Substitutions in a minibinder against a YbaY family lipoprotein

The target is a YbaY family lipoprotein from Pseudonocardiales, or possibly one domain of it.

Target sequence: MRIEGEVHVIDVPGRPVSATAHIRLQDVSRADAVATTVAEVTLDDVRFPGHSPFDLPFLLEVDGARLDPRASYIVAVHVDMTGSGEVTVGDYVTVQSVPAPAPDSREPLHIPVRAVQ

Starting binder sequence: QSYKKIVKEIIRYIEEQGIDNVSKEDYKEMIERIKRRSSKLRFMIELLYEALERGDYKLYLSILKAMV

The two are predicted to dock like this:
């Protein structure tokens, strides 16, 4: 299964920056439990222009045999501006969950992210 | 979009009271109010609970502002 899409960076950082983008496929089937990451792509040295919104293309590949057809999956994004690995002020994050596409879908995902201000 | 109204109300309340004048119990109830308004905020709810556990109420408020 191939999940293609773009991360849409809406909030302009105001200066050129380099970051690490983490794009995660998460199992969210249990509403009262922490989401489980089942696949991830990491984009190193992502360069933000700093003065305009921009789109960051991604490809997330996952073995569809490892997915449970009864589970609920989302794609979540964290753009790590500091290298800490944790979400901090100045990072960008997915606000609304974006459902993972159907396995045979060719429609690219569009994932808006917002700055933690 | 309905969650945005409640988040804006919560931001206004915290700013009016001051981040250190809102109880931990109130911060927790705010997360539960947001959670009840939308099932699509899973990542943000987890981030809010993480900030609450650390007592990092500046981060908590910053996460709320990203939601609106």

All structures and effects described here are computed predictions, assessed at the binding interface rather than measured.

The first variant combines L47P and S62A in the binder, and is predicted to be strongly deleterious relative to the starting design, which serves as the baseline. In that design, L47 in helix 3 rests against target V87 and V93, while S62 in helix 4 touches target V116 and Q117 and hydrogen-bonds to the latter's backbone. The variant cannot be placed reliably on the target. Proline may disrupt helix 3, although the two effects are not separated.

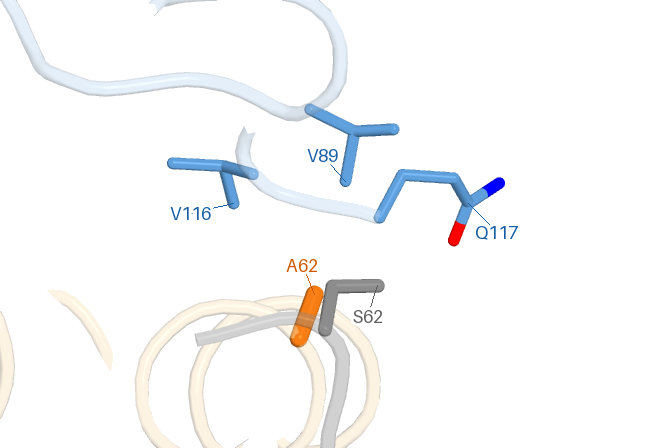
S62A is shown with the old side chain in gray, the new one in orange, and target V89, V116 and Q117 in blue. Throughout, dashed lines are the polar contacts of just the one model drawn; the text goes by what most predictions agree on, which may be fewer bonds.

With M44I, L47A and S62W, predicted binding is much weaker. Again no dependable pose emerges. Binder M44 and L47 together cover target V87, V93 and V95, and branching one while shortening the other plausibly spoils this nonpolar fit. The bulky tryptophan could also crowd the interface.

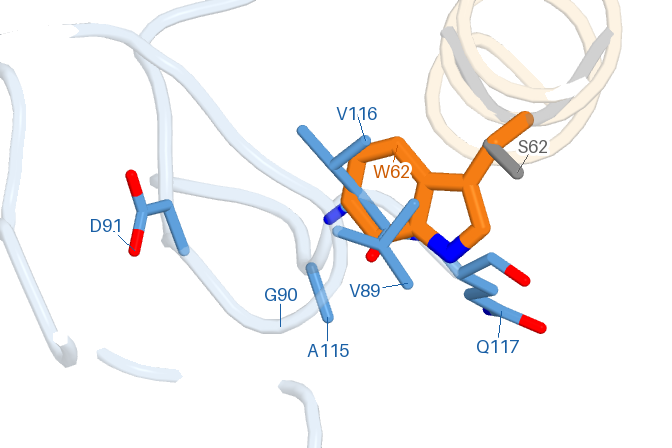
S62W is overlaid on the baseline pose, near target V89, D91, V116 and Q117.

The single substitution A66V, in helix 4, is predicted to be beneficial. Alanine contributes only a backbone hydrogen bond to target R114. Valine keeps that bond and adds contact with target V95, R114, A115 and V116, suggesting that its two extra methyl groups fill space over a largely nonpolar surface. This variant becomes the baseline.

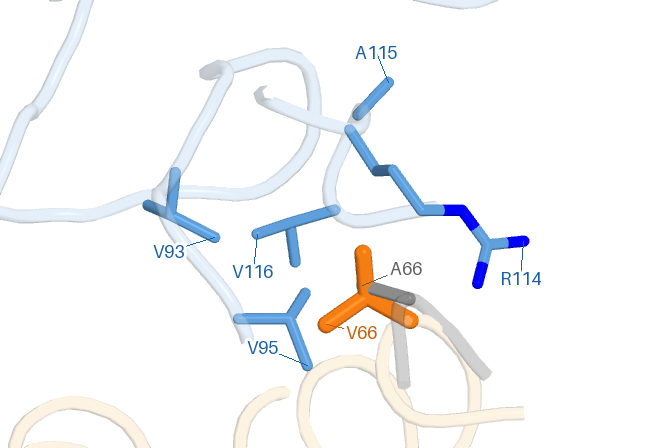
A66V is shown among target V93, V95, R114, A115 and V116.

Pairing L41V with R42K is predicted to be highly deleterious. In the baseline, binder loop residue L41 only grazes the target, whereas R42 in helix 3 hydrogen-bonds to the backbone of target V28, R30 and A33. The variant has no reliable binding mode. Loss of this network is a likely cause, since lysine's single amino group cannot span as many acceptors as arginine's broad guanidinium, but L41V may contribute.

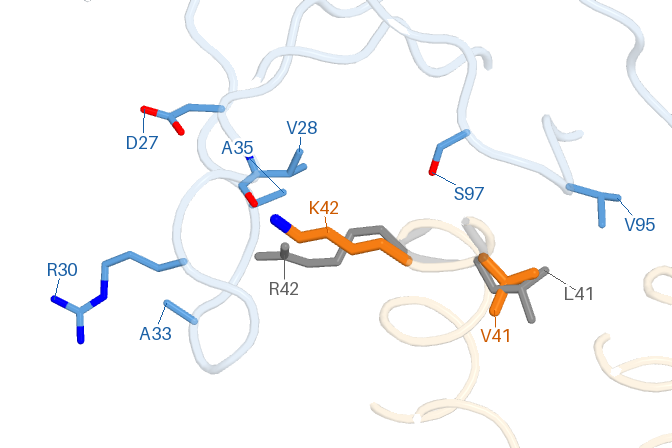
R42K and L41V are overlaid on the baseline pose, with target V28, R30, A33, V95 and S97.

A variant carrying K40R, R42K and E46P has far weaker predicted binding. The pose shifts, and binder K42 bonds to target S72 and S97 in place of the three backbone partners of arginine. Binder R40 keeps only part of the backbone bonding to target S97, and P46 loses glutamate's hydrogen bond to target A35. Binder F43 and M44 also leave target V93. New contacts form, but apparently do not offset these losses and a proline within helix 3.

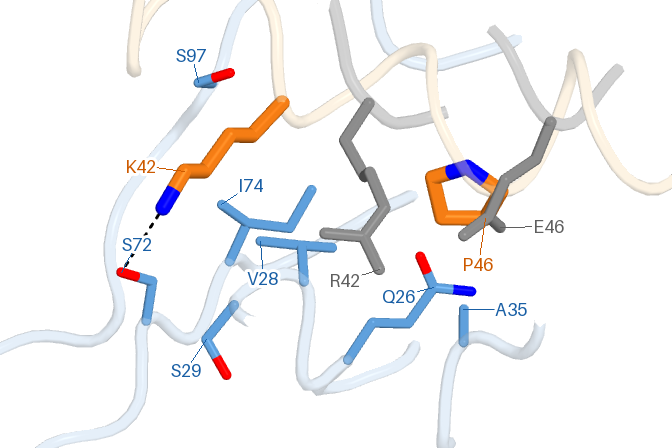
R42K and E46P appear with target Q26, V28, A35, S72 and S97.

Together, Y3F and V66K are predicted to be strongly deleterious. No trustworthy pose is available, so any explanation rests on the old contacts. Phenylalanine lacks the hydroxyl with which binder Y3, in helix 1, can bond to target Q96. Lysine brings a charge to where binder V66 meets target V95, V116 and the positively charged R114. Either change could be costly.

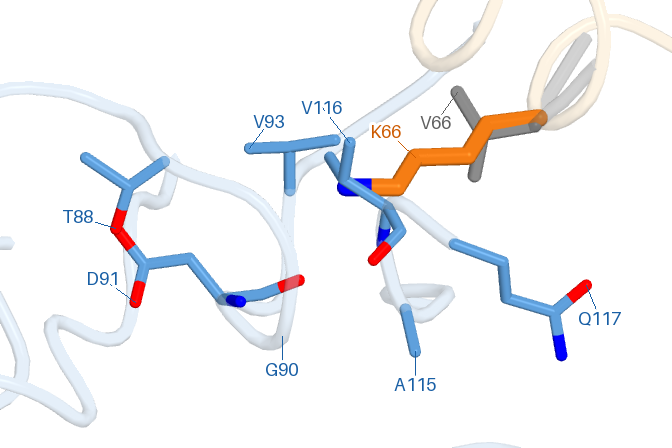
V66K is overlaid on the baseline pose, near target D91, V93, A115 and V116.

With D26E, K40E and I63L, predicted binding is stronger. Binder loop residue E40 retains the backbone bonds to target S97 and adds a hydrogen bond to target Q96. In helix 4, L63 settles against target V116, which isoleucine scarcely reaches, while position 26 in helix 2 has no persistent contact before or after. Elsewhere, binder L41, R42 and L47 gain contacts, although M44 and V66 lose some. The benefit may reflect a better overall fit and cannot be assigned to one substitution. All three enter the baseline.

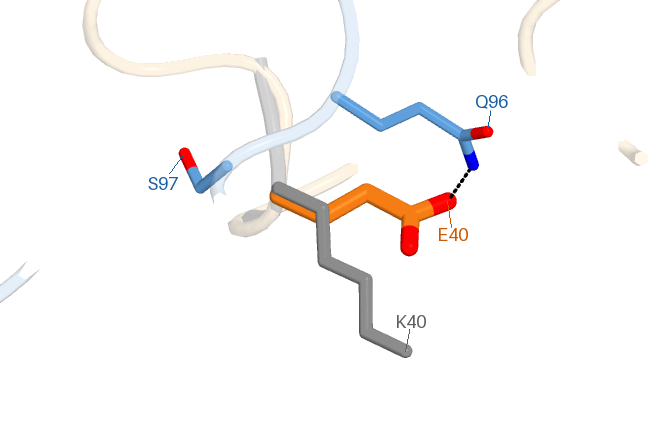
K40E is shown beside target Q96 and S97.

K35R, in helix 2, is predicted to be neutral. Both side chains hydrogen-bond to the backbone of target A31, so one donor seems to serve as well as the other. Binder R54 gains contacts with target E86 and V87 without evident benefit, and the baseline keeps lysine.

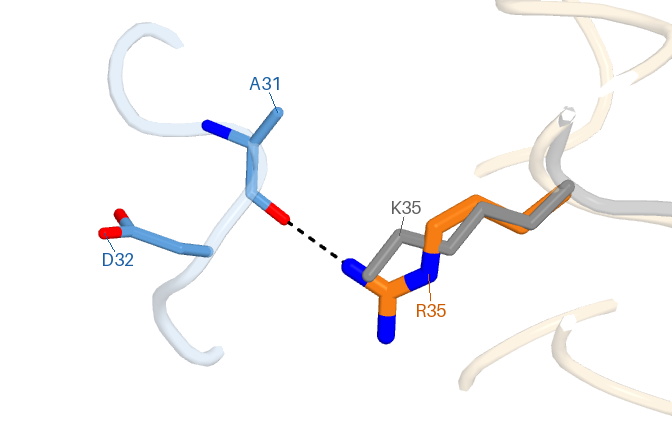
K35R is shown beside target A31 and D32.

S62E with V68I leaves predicted binding about the same, and neither is retained. Binder E62 exchanges serine's hydrogen bond to the target Q117 backbone for contact with target V89 and Q117, possibly an even trade. The binder's terminal residue 68 goes from brushing target R114 to having no regular partner.

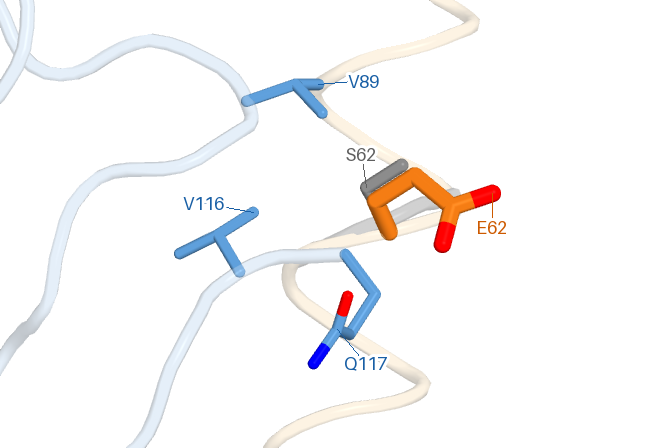
S62E appears with target V89, V116 and Q117.

L59Q, in helix 4, is predicted to be strongly deleterious. Leucine lies against target T88. Glutamine instead hydrogen-bonds to the backbone of target V87, and binder L47 loses contact with target V93. This isolated change suggests that nonpolar packing is worth more here than a new hydrogen bond, for which an amide must first give up its bonds to water.

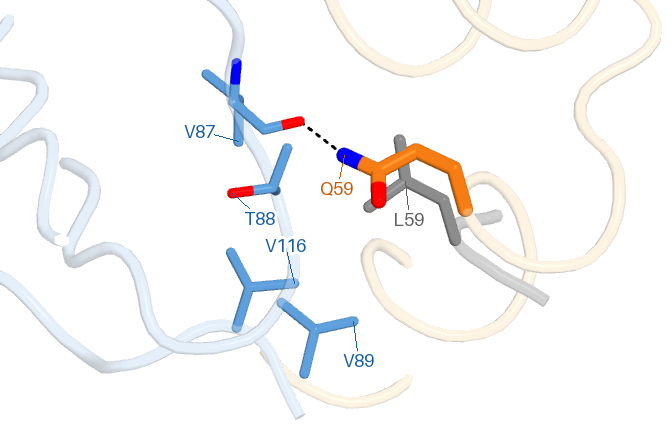
L59Q appears with target V87, T88, V89 and V116.

Combining F43I and E46R in helix 3 makes predicted binding much weaker. Binder F43 covers target A76, V93 and T94, whereas isoleucine reaches target I74 but gives up V93. Binder R46 loses the hydrogen bond to the target A35 backbone, and K35, L41 and R42 also shed contacts. Both the missing aromatic ring and the reversed charge may matter.

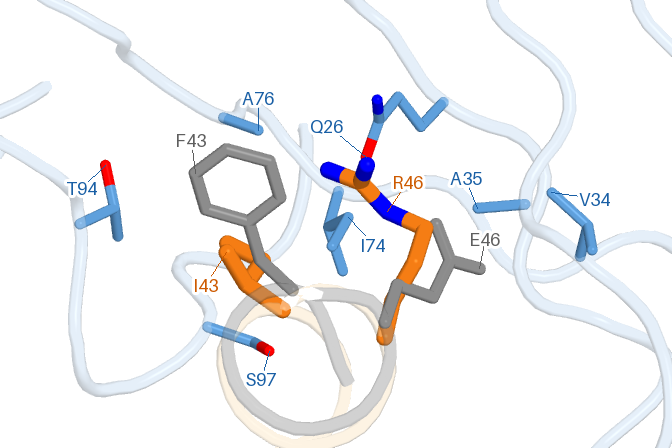
F43I and E46R are shown with target V34, A35, I74, A76 and T94.

Combining F43Y and S62A is predicted to be beneficial. Tyrosine preserves the ring's contacts with target A76, V93 and T94, while alanine gives up the hydrogen bond to target Q117. Binder R54, in helix 3, gains packing against target E86 and a bond to the backbone of target V87. Those same gains accompany the neutral K35R, however, so the contacts do not readily explain the improvement. Both substitutions join the baseline. The tolerance of S62A here also points to L47P as the likelier problem in the first variant.

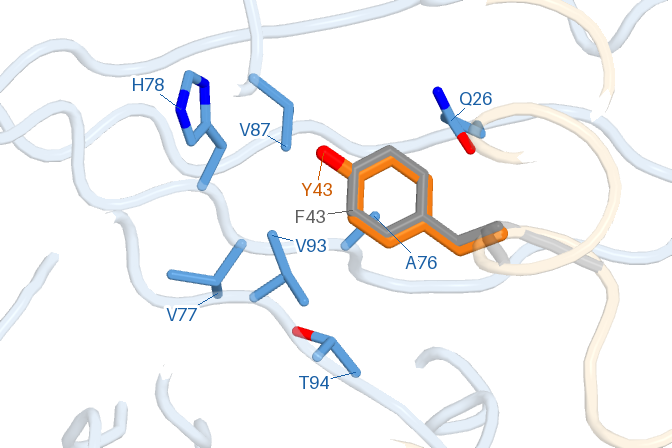
F43Y is shown among target Q26, A76, H78, V93 and T94.

On this new baseline, K35R is predicted to be neutral. Arginine now loses the bond to target A31 and only skims A31 and D32, while binder R42 picks up contact with A31. The bond appears dispensable, and the baseline is unchanged.

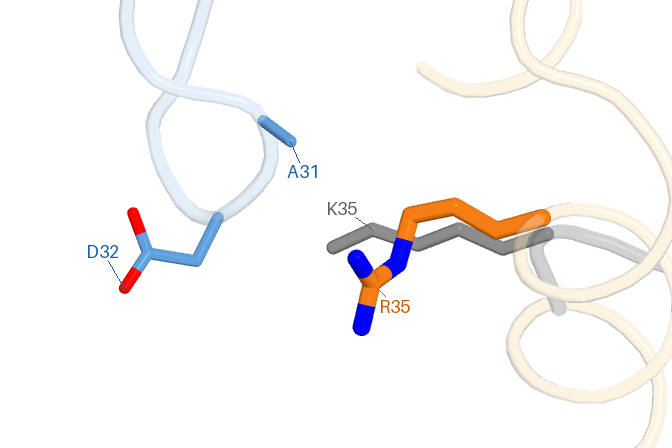
K35R appears next to target A31 and D32.

S2N has essentially no effect on predicted binding and is not carried forward. Neither residue at this helix 1 position keeps contact with the target, which probably explains the indifference.

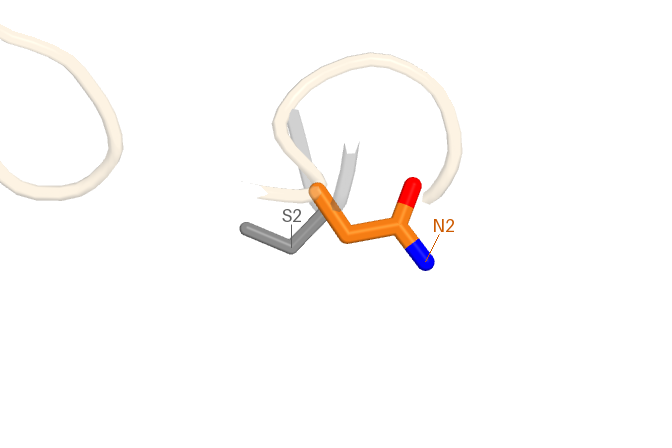
S2N is shown with no target residue close enough to be drawn.

K35R together with D56N is predicted to be neutral, leaving the baseline in place. Binder R35 again lacks the bond to target A31. Binder loop position 56 has no lasting target contact in either form, so its charge seems to matter little.

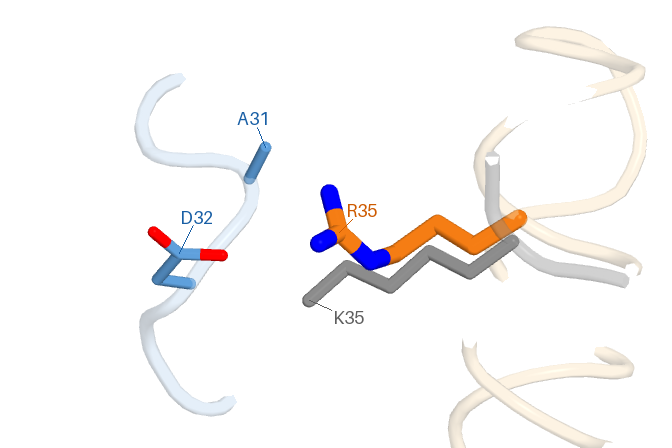
K35R is drawn with target A31 and D32.

For L47Q with L59Y, predicted binding is far weaker. Binder Q47 still touches target V87 but loses V93. Binder Y59 spreads over target V87, T88 and V89 and bonds to the V87 backbone. Elsewhere in the binder, V66 gains contacts, but Y3 and R42 lose hydrogen bonds and Y43 leaves target A76. As with L59Q, a new bond to target V87 accompanies lost packing on V93, suggesting that the paired leucines suit this surface better than more polar replacements.

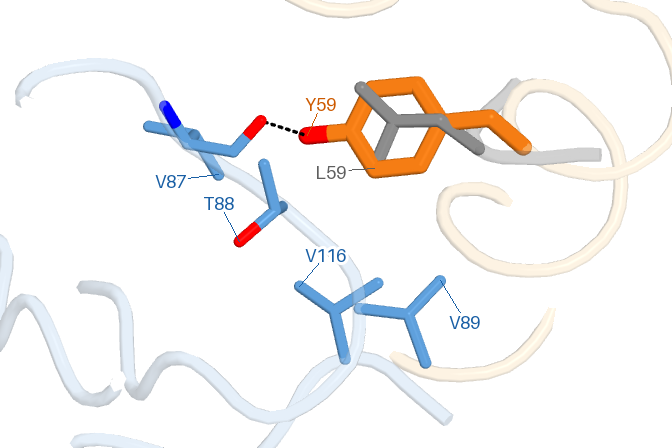
L59Y appears with target V87, T88, V89 and V116.

The pair E46D and L63E is predicted to be neutral and is not adopted. Aspartate keeps the hydrogen bond to the target A35 backbone, consistent with either carboxylate serving as an acceptor. Binder E63 still lies against target V116, perhaps through its methylene groups, and V66 gains contact with target A115 and V116.

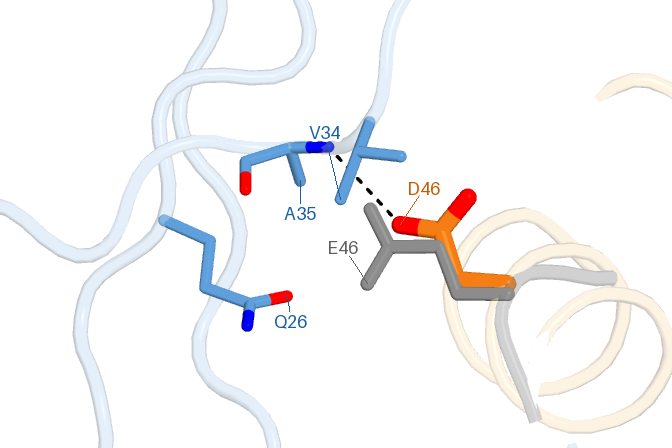
E46D is shown with target Q26, V34 and A35.

The combination of Y43R, E46R and R54K is predicted to be highly deleterious. Binder R43 sits near the like charge of target R24 and loses the ring's contacts with target V93 and T94. Binder R46 cannot maintain the bond to target A35, and K54 retains only the salt bridge to target E86. Binder R42 also loses its bonds to target R30 and A33. Repulsion and broken hydrogen bonds probably both contribute.

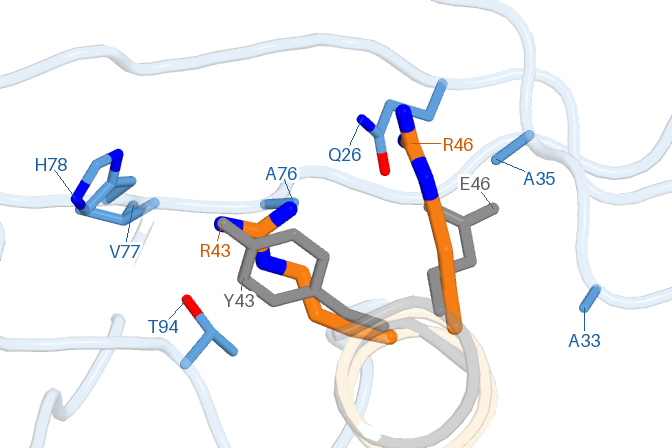
Y43R and E46R are shown with target Q26, A33, A35, A76, H78 and T94.

The best design is therefore the baseline established by F43Y and S62A, which also carries D26E, K40E, I63L and A66V. Its predicted binding is much stronger than that of the starting design, and its interface is modelled with confidence.

Final binder sequence: QSYKKIVKEIIRYIEEQGIDNVSKEEYKEMIERIKRRSSELRYMIELLYEALERGDYKLYLALLKVMV

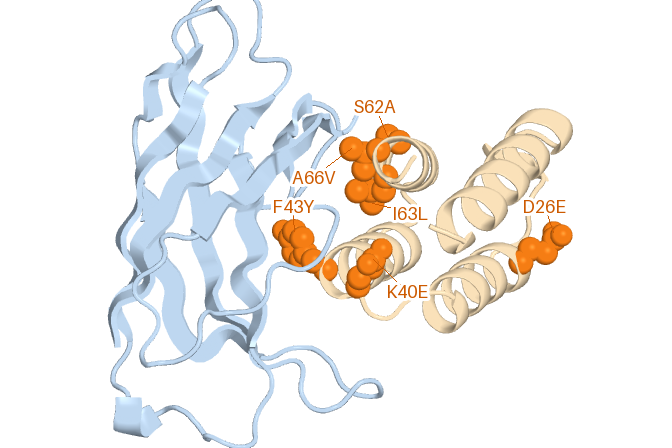
The final complex shows the target in pale blue and the binder in pale orange, with side chains that differ from the start as orange spheres.

Against this target, the predictions favor nonpolar cover for a valine-rich surface. The binder supplies an aromatic ring at 43 against target A76, V93 and T94, leucine at 47 against target V87 and V93, and leucine at 59 against target T88. Binder L41, M44 and V66 gather around target V95. The clearest evidence, from single substitutions, is for valine over alanine at 66 and leucine over glutamine at 59.

Around that patch, the predictions favor polar groups that engage the target's loops. Binder arginine 42 bonds to the backbone of target V28, R30 and A33, and a carboxylate at 46 to that of target A35. Binder Y3 and E40 engage target Q96, the backbone at 40 pairs with target S97, and R54 meets target E86. Binder positions 2, 35, 56, 62, 63 and 68 accept at least some substitution. With the caution that these changes are seen only in combinations, the predictions disfavor proline in helix 3, lysine at 42 or 66, arginine at 43 or 46, loss of the ring at 43, and a small or polar residue at 47.